# Shaping a minibinder against ribosomal protein L38e

The target is L38e, a protein of the large ribosomal subunit, here from the flowering plant group Pentapetalae. Its site combines a leucine-rich helical patch with strands bearing lysines and arginines.

Target sequence: MVCAENFCSNSCCVLLCNLQPKQIHEIKDFLLTARRPDATSVRIKKSKDVVKFKVRCSKYLYTLCVFDLQKADKLKQPLPPGLSVQDL

Starting minibinder, 93 residues: PRREIERLAREAARELRRRGSRIFVEIMLRAMLRALRMFSASEVRLFSRILLREVSEALREMKDELDDDEADDYIENLRNALREMIRIAEANQ

The two are predicted to dock like this:
């Protein structure tokens, strides 16, 4: 359950927002997130069927799941050059 | 007392081990809201340290379900939420 700031107790909403994973659904949105001034690092995790890209921002960790391995390899190239990239 | 704080934190970690990582948010939220209701700010700080330790250990031991990277993500989210929980407890003093 996702709390809206206007309709939940302040405590419940704050804790819930911090506990929930933040998933990005489009590559365009991920690249925009990675270009944010508060983005510090990107972690890349390869699994059997999916490659996960995780960008760390000051408040949240955002995750993009890419199911096409060729597309995932190409996505590494447009990442901002000043961003720390950790390939796991 | 310290024993009750430890019991609440360990109960959350035990339930996480038994029911799996899918209910992580529900378990942590329930435990933190209960702690805010039951404990003083100093007790909440202690609860935070113990919960983080117990749940981190549980997540890392769930290797059949989670790899180390996934466990680290859960732990980071928990750490951030606990930091906010402490701020809430201190503001209520």
């Amino acid at each position: 359950m996702v709390c809206a700031e206007n309709f939940c107790s302040n405590s419940c909403c704050v804790l819930l927002c911090n506990l929930q994973p933040k998933q990005i659904h489009e590559i365009k949105d991920f690249l925009l997130t990675a270009r944010r001034p508060d983005a510090t690092s990107v972690r890349i995790k390869k699994s059997k069927d999916v490659v996960k890209f995780k960008v760390r921002c000051s408040k949240y960790l955002y995750t993009l799941c890419v199911f096409d391995l060729q597309k995932a390899d190409k996505l590494k190239q447009p990442l901002p050059p000043g961003l720390s990239v950790q390939d796991l | 007392p310290r024993r009750e704080i430890e019991r609440l934190a360990r109960e959350a970690a035990r339930e996480l081990r038994r029911r799996g990582s899918r209910i992580f948010v529900e378990i942590m939220l329930r435990a933190m809201l209960r702690a805010l209701r039951m404990f003083s700010a100093s007790e909440v700080r202690l609860f935070s340290r113990i919960l983080l330790r117990e749940v981190s250990e549980a997540l890392r031991e769930m290797k059949d379900e989670l790899d180390d990277d996934e466990a680290d993500d859960y732990i980071e989210n928990l750490r951030n939420a606990l930091r906010e929980m402490i701020r809430i407890a201190e503001a209520n003093q």

Binder helix 2 lies against target C12, L15 and L19. Binder helix 4 runs alongside it and brings acidic side chains to target R43, K45, K54 and R56. All structures and outcomes here are computed, so each verdict reflects a predicted interface and no measured affinity.

Changes are always in the binder. Each variant is compared with the working design, the best so far.

## 1. L29M+D73E

Binder L29 touches target C12 and L15, while D73 forms salt bridges with target R43 and K54. What happens when both side chains grow longer?

Result: The variant ranks about the same and is set aside. M29 additionally reaches target L16 and L19, but E73 loses both bridges, so gain and loss may cancel.

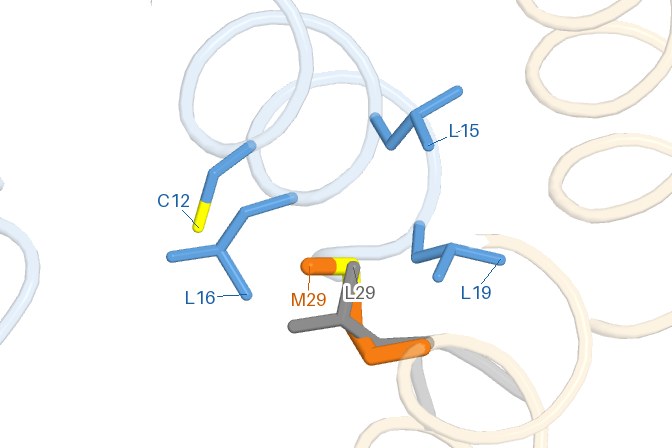
L29M beside target C12, L15, L16 and L19, with the old side chain gray, the new one orange and target residues blue. Dashes in these pictures mark polar contacts in a single prediction; the description keeps to bonds found in a majority of the models.

## 2. A81I

Binder A81 rests against target L19. How does a larger hydrophobic side chain fare?

Result: It ranks worse, and the complex cannot be modelled with confidence. Branched isoleucine may need more room than this spot offers.

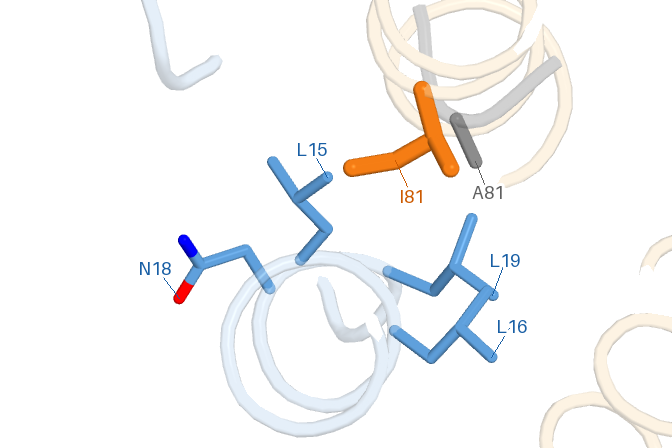
A81I near target L15, L16, N18 and L19.

## 3. D73W

Besides its salt bridges, binder D73 lies against target K54 and L61. Can tryptophan take its place?

Result: The variant is predicted to bind far more weakly, with no reliable placement. Added bulk and lost charge could both contribute.

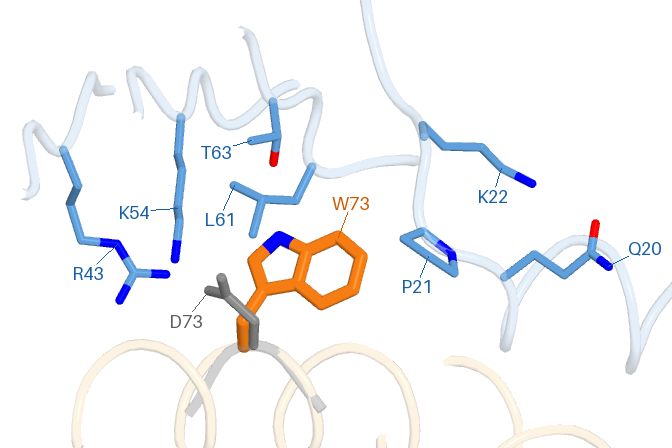
D73W laid onto the earlier design's pose, near target R43, K54 and L61.

## 4. D69I+N77F

Binder D69 bridges to target R43 and K54, and N77 touches target L19. What if both become hydrophobic?

Result: The pair is predicted to diminish binding and leaves the pose uncertain. Isoleucine cannot form salt bridges, though either change could be responsible.

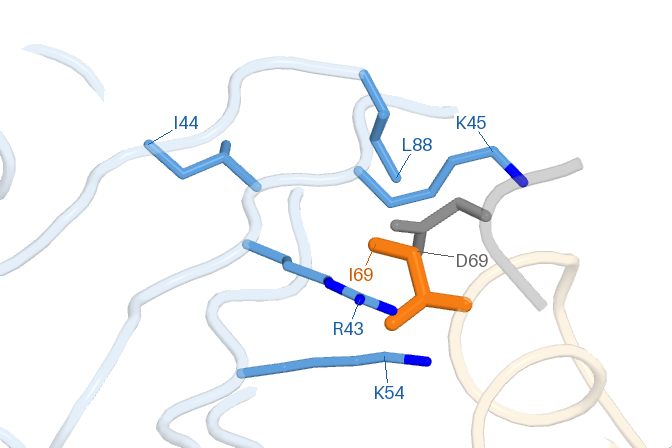
D69I among target R43, K45, K54 and L88.

## 5. E76F

Binder E76 leans on target R56 and pairs with its charge. What comes of trading that bridge for an aromatic ring?

Result: The change is predicted to boost binding greatly, and this becomes the working design. F76 contacts target R56, Y60 and L61, probably burying surface that glutamate left exposed. Target R56 also gains a salt bridge from binder D73 and a backbone hydrogen bond with binder D72, so it still has an acidic partner.

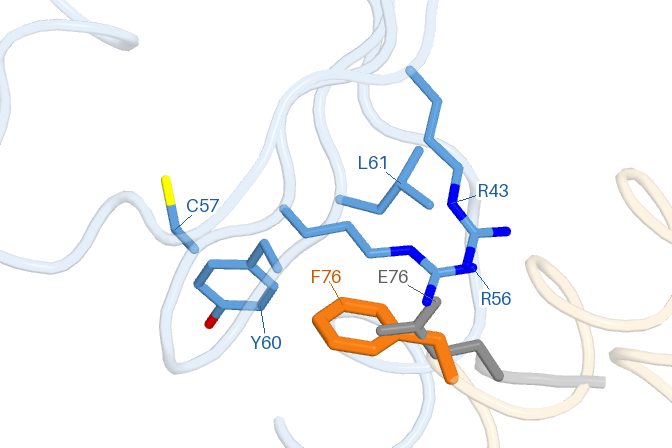
E76F with target R43, R56, Y60 and L61.

## 6. A41V+Y74K

Neither binder A41, in helix 3, nor Y74, in helix 4, steadily touches the target. Does changing them matter?

Result: The variant ranks better, and both changes join E76F in the working design. Neither new residue makes steady contact, although binder I88 now reaches target L15. The contacts do not clearly explain the gain, and neither change can be credited alone.

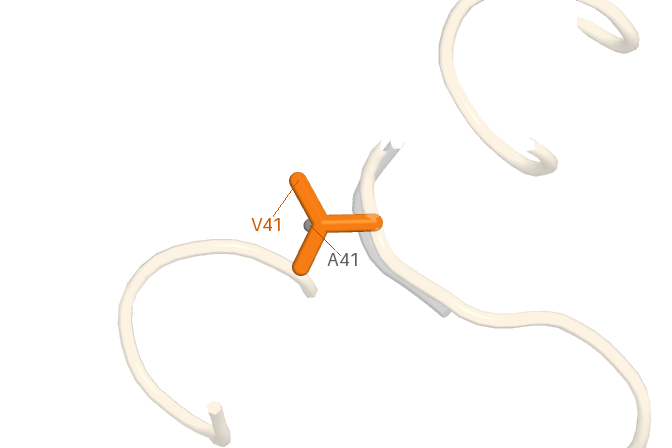
A41V, with no target residue close enough to be drawn.

## 7. L29V

Binder L29 sits against target C12 and L15. What does a shorter side chain do?

Result: Predicted binding is essentially unchanged, so leucine stays. V29 touches target M1, L15 and L16, and nearby contacts shift. This patch seems to accommodate several hydrophobic shapes.

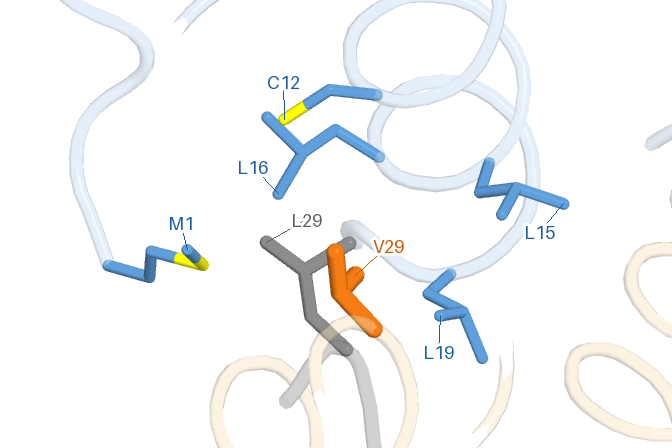
L29V with target M1, C12, L15, L16 and L19.

## 8. D69E

Binder D69 pairs with target R43 and K54 and touches target L88. Is glutamate, one carbon longer, equivalent?

Result: The variant ranks far worse. E69 keeps target K54 and L88 but bridges to K45 in place of R43. With charge conserved, the carboxylate's exact position appears to matter.

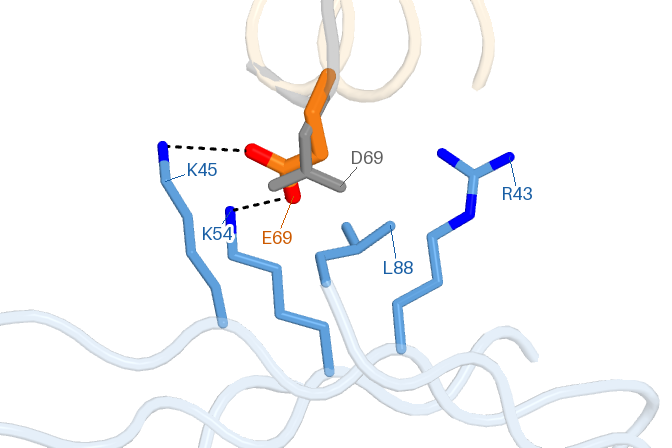
D69E with target R43, K45, K54 and L88.

## 9. F76S

Binder F76 contacts target R56, Y60 and L61. How does small, polar serine compare?

Result: Predicted binding is far weaker. S76 makes no steady contact, and binder D72 and D73 lose their bonds to target R56. The ring may help hold that arginine in place.

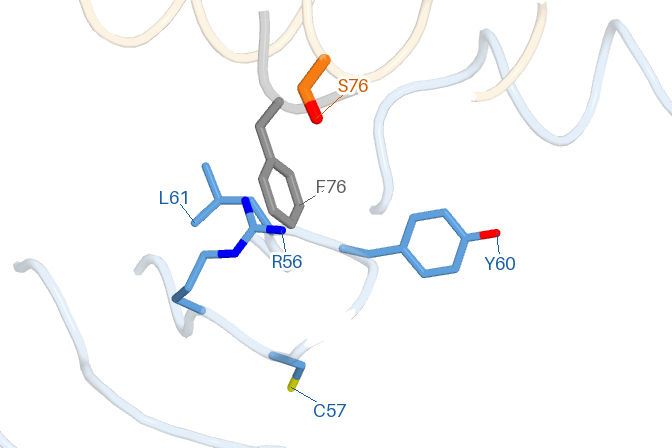
F76S near target R56, C57, Y60 and L61.

## 10. F76D

The binder's F76 ring lies against target R56, with target R43 nearby. What would a negative charge do here?

Result: Aspartate is predicted to diminish binding sharply. D76 bridges to both arginines but leaves target Y60 and L61, while binder D69 loses target R43. The new bridges apparently cannot replace the ring's packing.

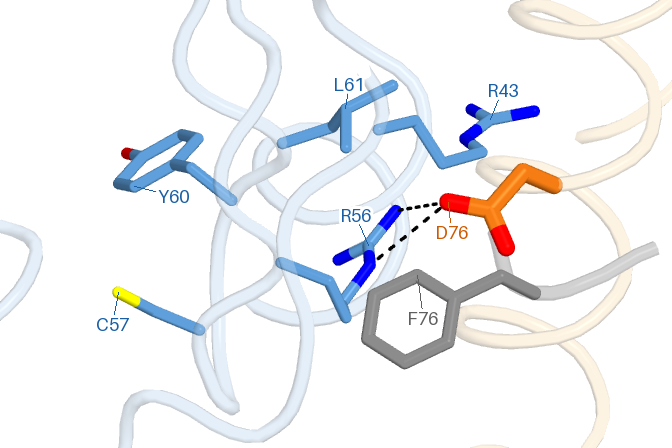
F76D with target R43, R56, Y60 and L61.

## 11. F76Y

Tyrosine adds just a hydroxyl to binder F76, which spans target R56, Y60 and L61. What difference does that make?

Result: The variant ranks far worse. Y76 touches only target R56, whose bonds with binder D72 and D73 disappear. The hydroxyl may keep the ring from seating against the other two residues.

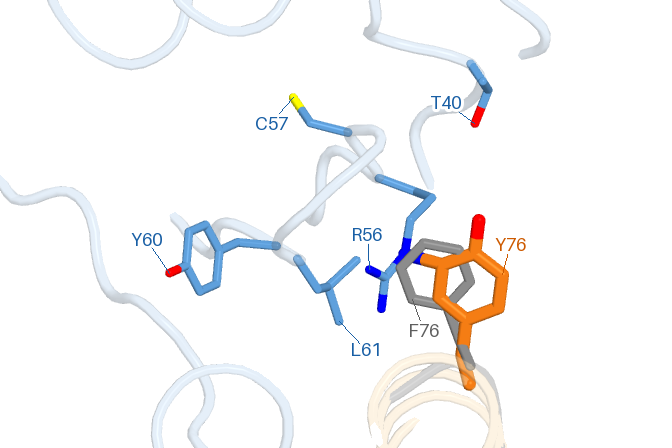
F76Y near target T40, R56, Y60 and L61.

## 12. S21A+F76A

Binder S21, in a loop, has no steady target contact, while F76 meets target R56, Y60 and L61. What if both become alanine?

Result: This variant is predicted to bind much more weakly. Neither alanine holds a contact, and binder D72 lets go of target R43 and R56. Given the other variants at 76, losing the ring is the likelier cause.

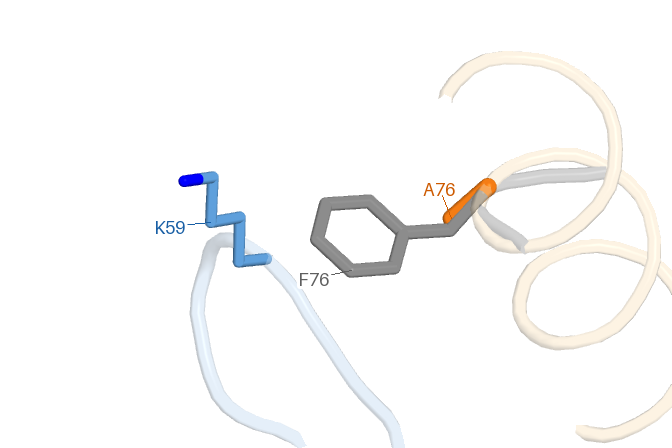
F76A near target K59, with the old binder laid onto the new pose.

## 13. D69F+I88S

Binder D69 bridges to target R43 and K54, and binder I88 touches target S11 and L15. What if the first turns aromatic and the second polar?

Result: Together they rank far worse. F69 lies against target R43 and L88 without salt bridges, while S88 hydrogen bonds to target S11 but leaves L15. Either loss could matter.

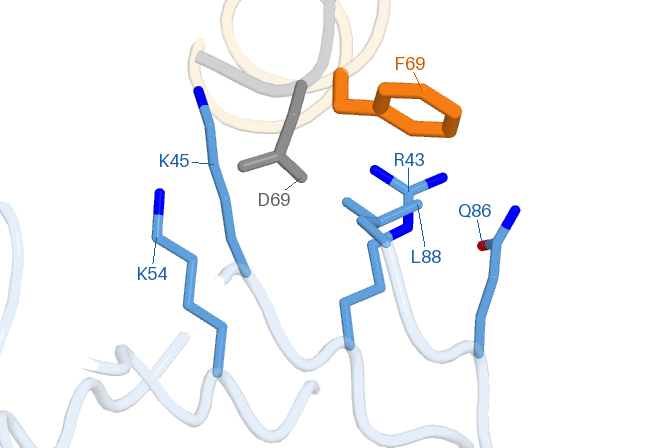
D69F among target R43, K45, K54 and L88.

## 14. M32P+L78F

Binder M32 covers target L15 and L19, while L78 only grazes L19. How do proline and phenylalanine fare there?

Result: Predicted binding falls steeply, and no trustworthy pose emerges. Proline may disrupt helix 2, and phenylalanine may crowd its neighbours, but their effects cannot be separated.

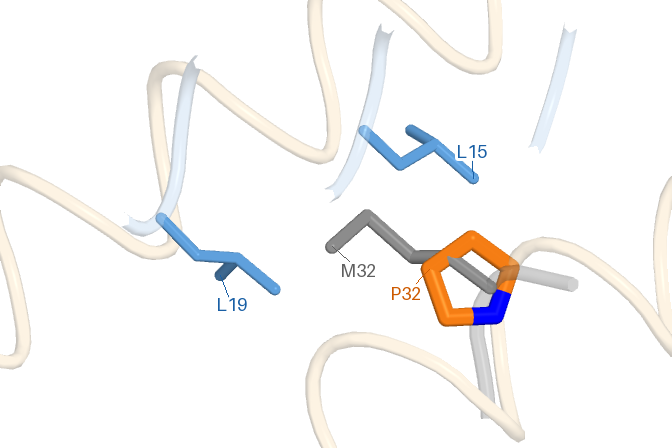
M32P beside target L15 and L19.

## 15. D69S+I88M

Binder D69 again starts out paired with target R43 and K54, and I88 against target S11 and L15. What do serine and methionine bring?

Result: The variant ranks worse. M88 adds target V14, but S69 merely brushes target R43 and L88, and binder F76 loses target Y60. The missing salt bridges plausibly outweigh the extra packing.

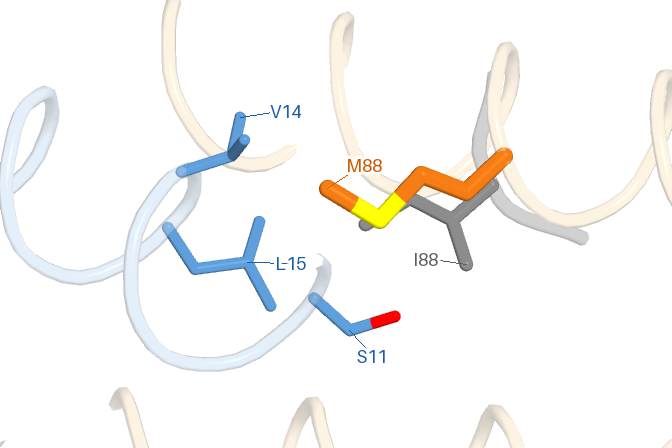
I88M with target S11, V14 and L15.

## 16. L78E

Binder L78 makes only glancing contact with target L19. What happens when it carries a charge?

Result: The change is predicted to diminish binding severely, with no dependable model of the complex. So slight a contact explains little; leucine may instead support the binder's own core.

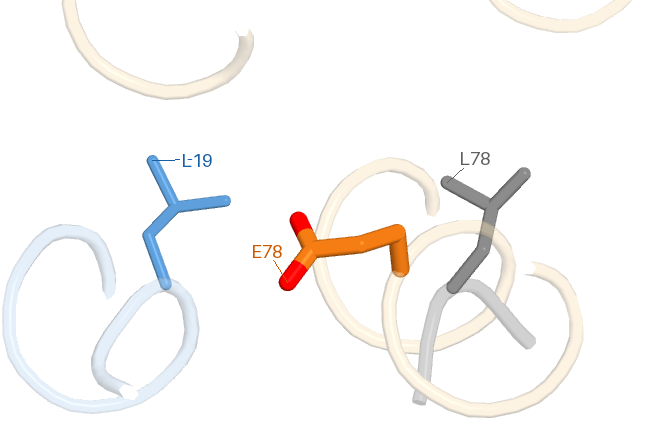
L78E near target L19.

## What this target wants

The best design carries A41V+Y74K+E76F and ranks far better than the start, with a confidently predicted interface.

Final sequence: PRREIERLAREAARELRRRGSRIFVEIMLRAMLRALRMFSVSEVRLFSRILLREVSEALREMKDELDDDEADDKIFNLRNALREMIRIAEANQ

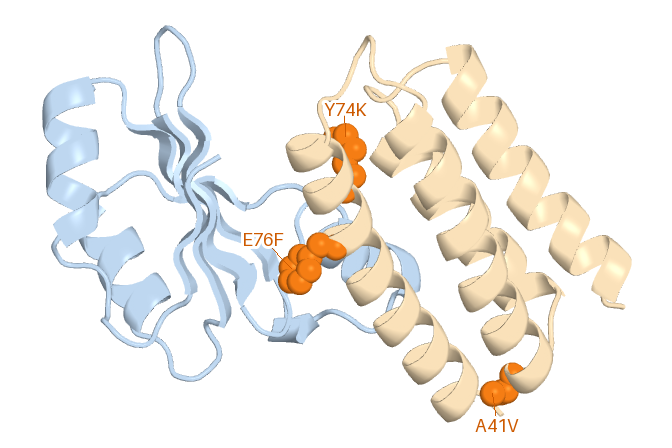
The final complex, with the target pale blue, the binder pale orange and side chains that differ from the start as orange spheres.

The predictions favor phenylalanine at binder position 76, against target R56, Y60 and L61. Small or acidic residues fall short there, as does tyrosine. They also favor aspartate at binder 69, paired with target R43 and K54, and a retained acid at 73, alongside binder D67, E70 and D72 on this basic surface.

Around target L15 and L19, the modelled interface relies on hydrophobic binder residues V25, M28, L29, M32 and I88, with some freedom of shape at 29. The predictions favor keeping A81 small and L78 as leucine, and retaining V41 and K74 as a pair. They argue against tryptophan at 73, charge at 78 and, less certainly, proline within helix 2.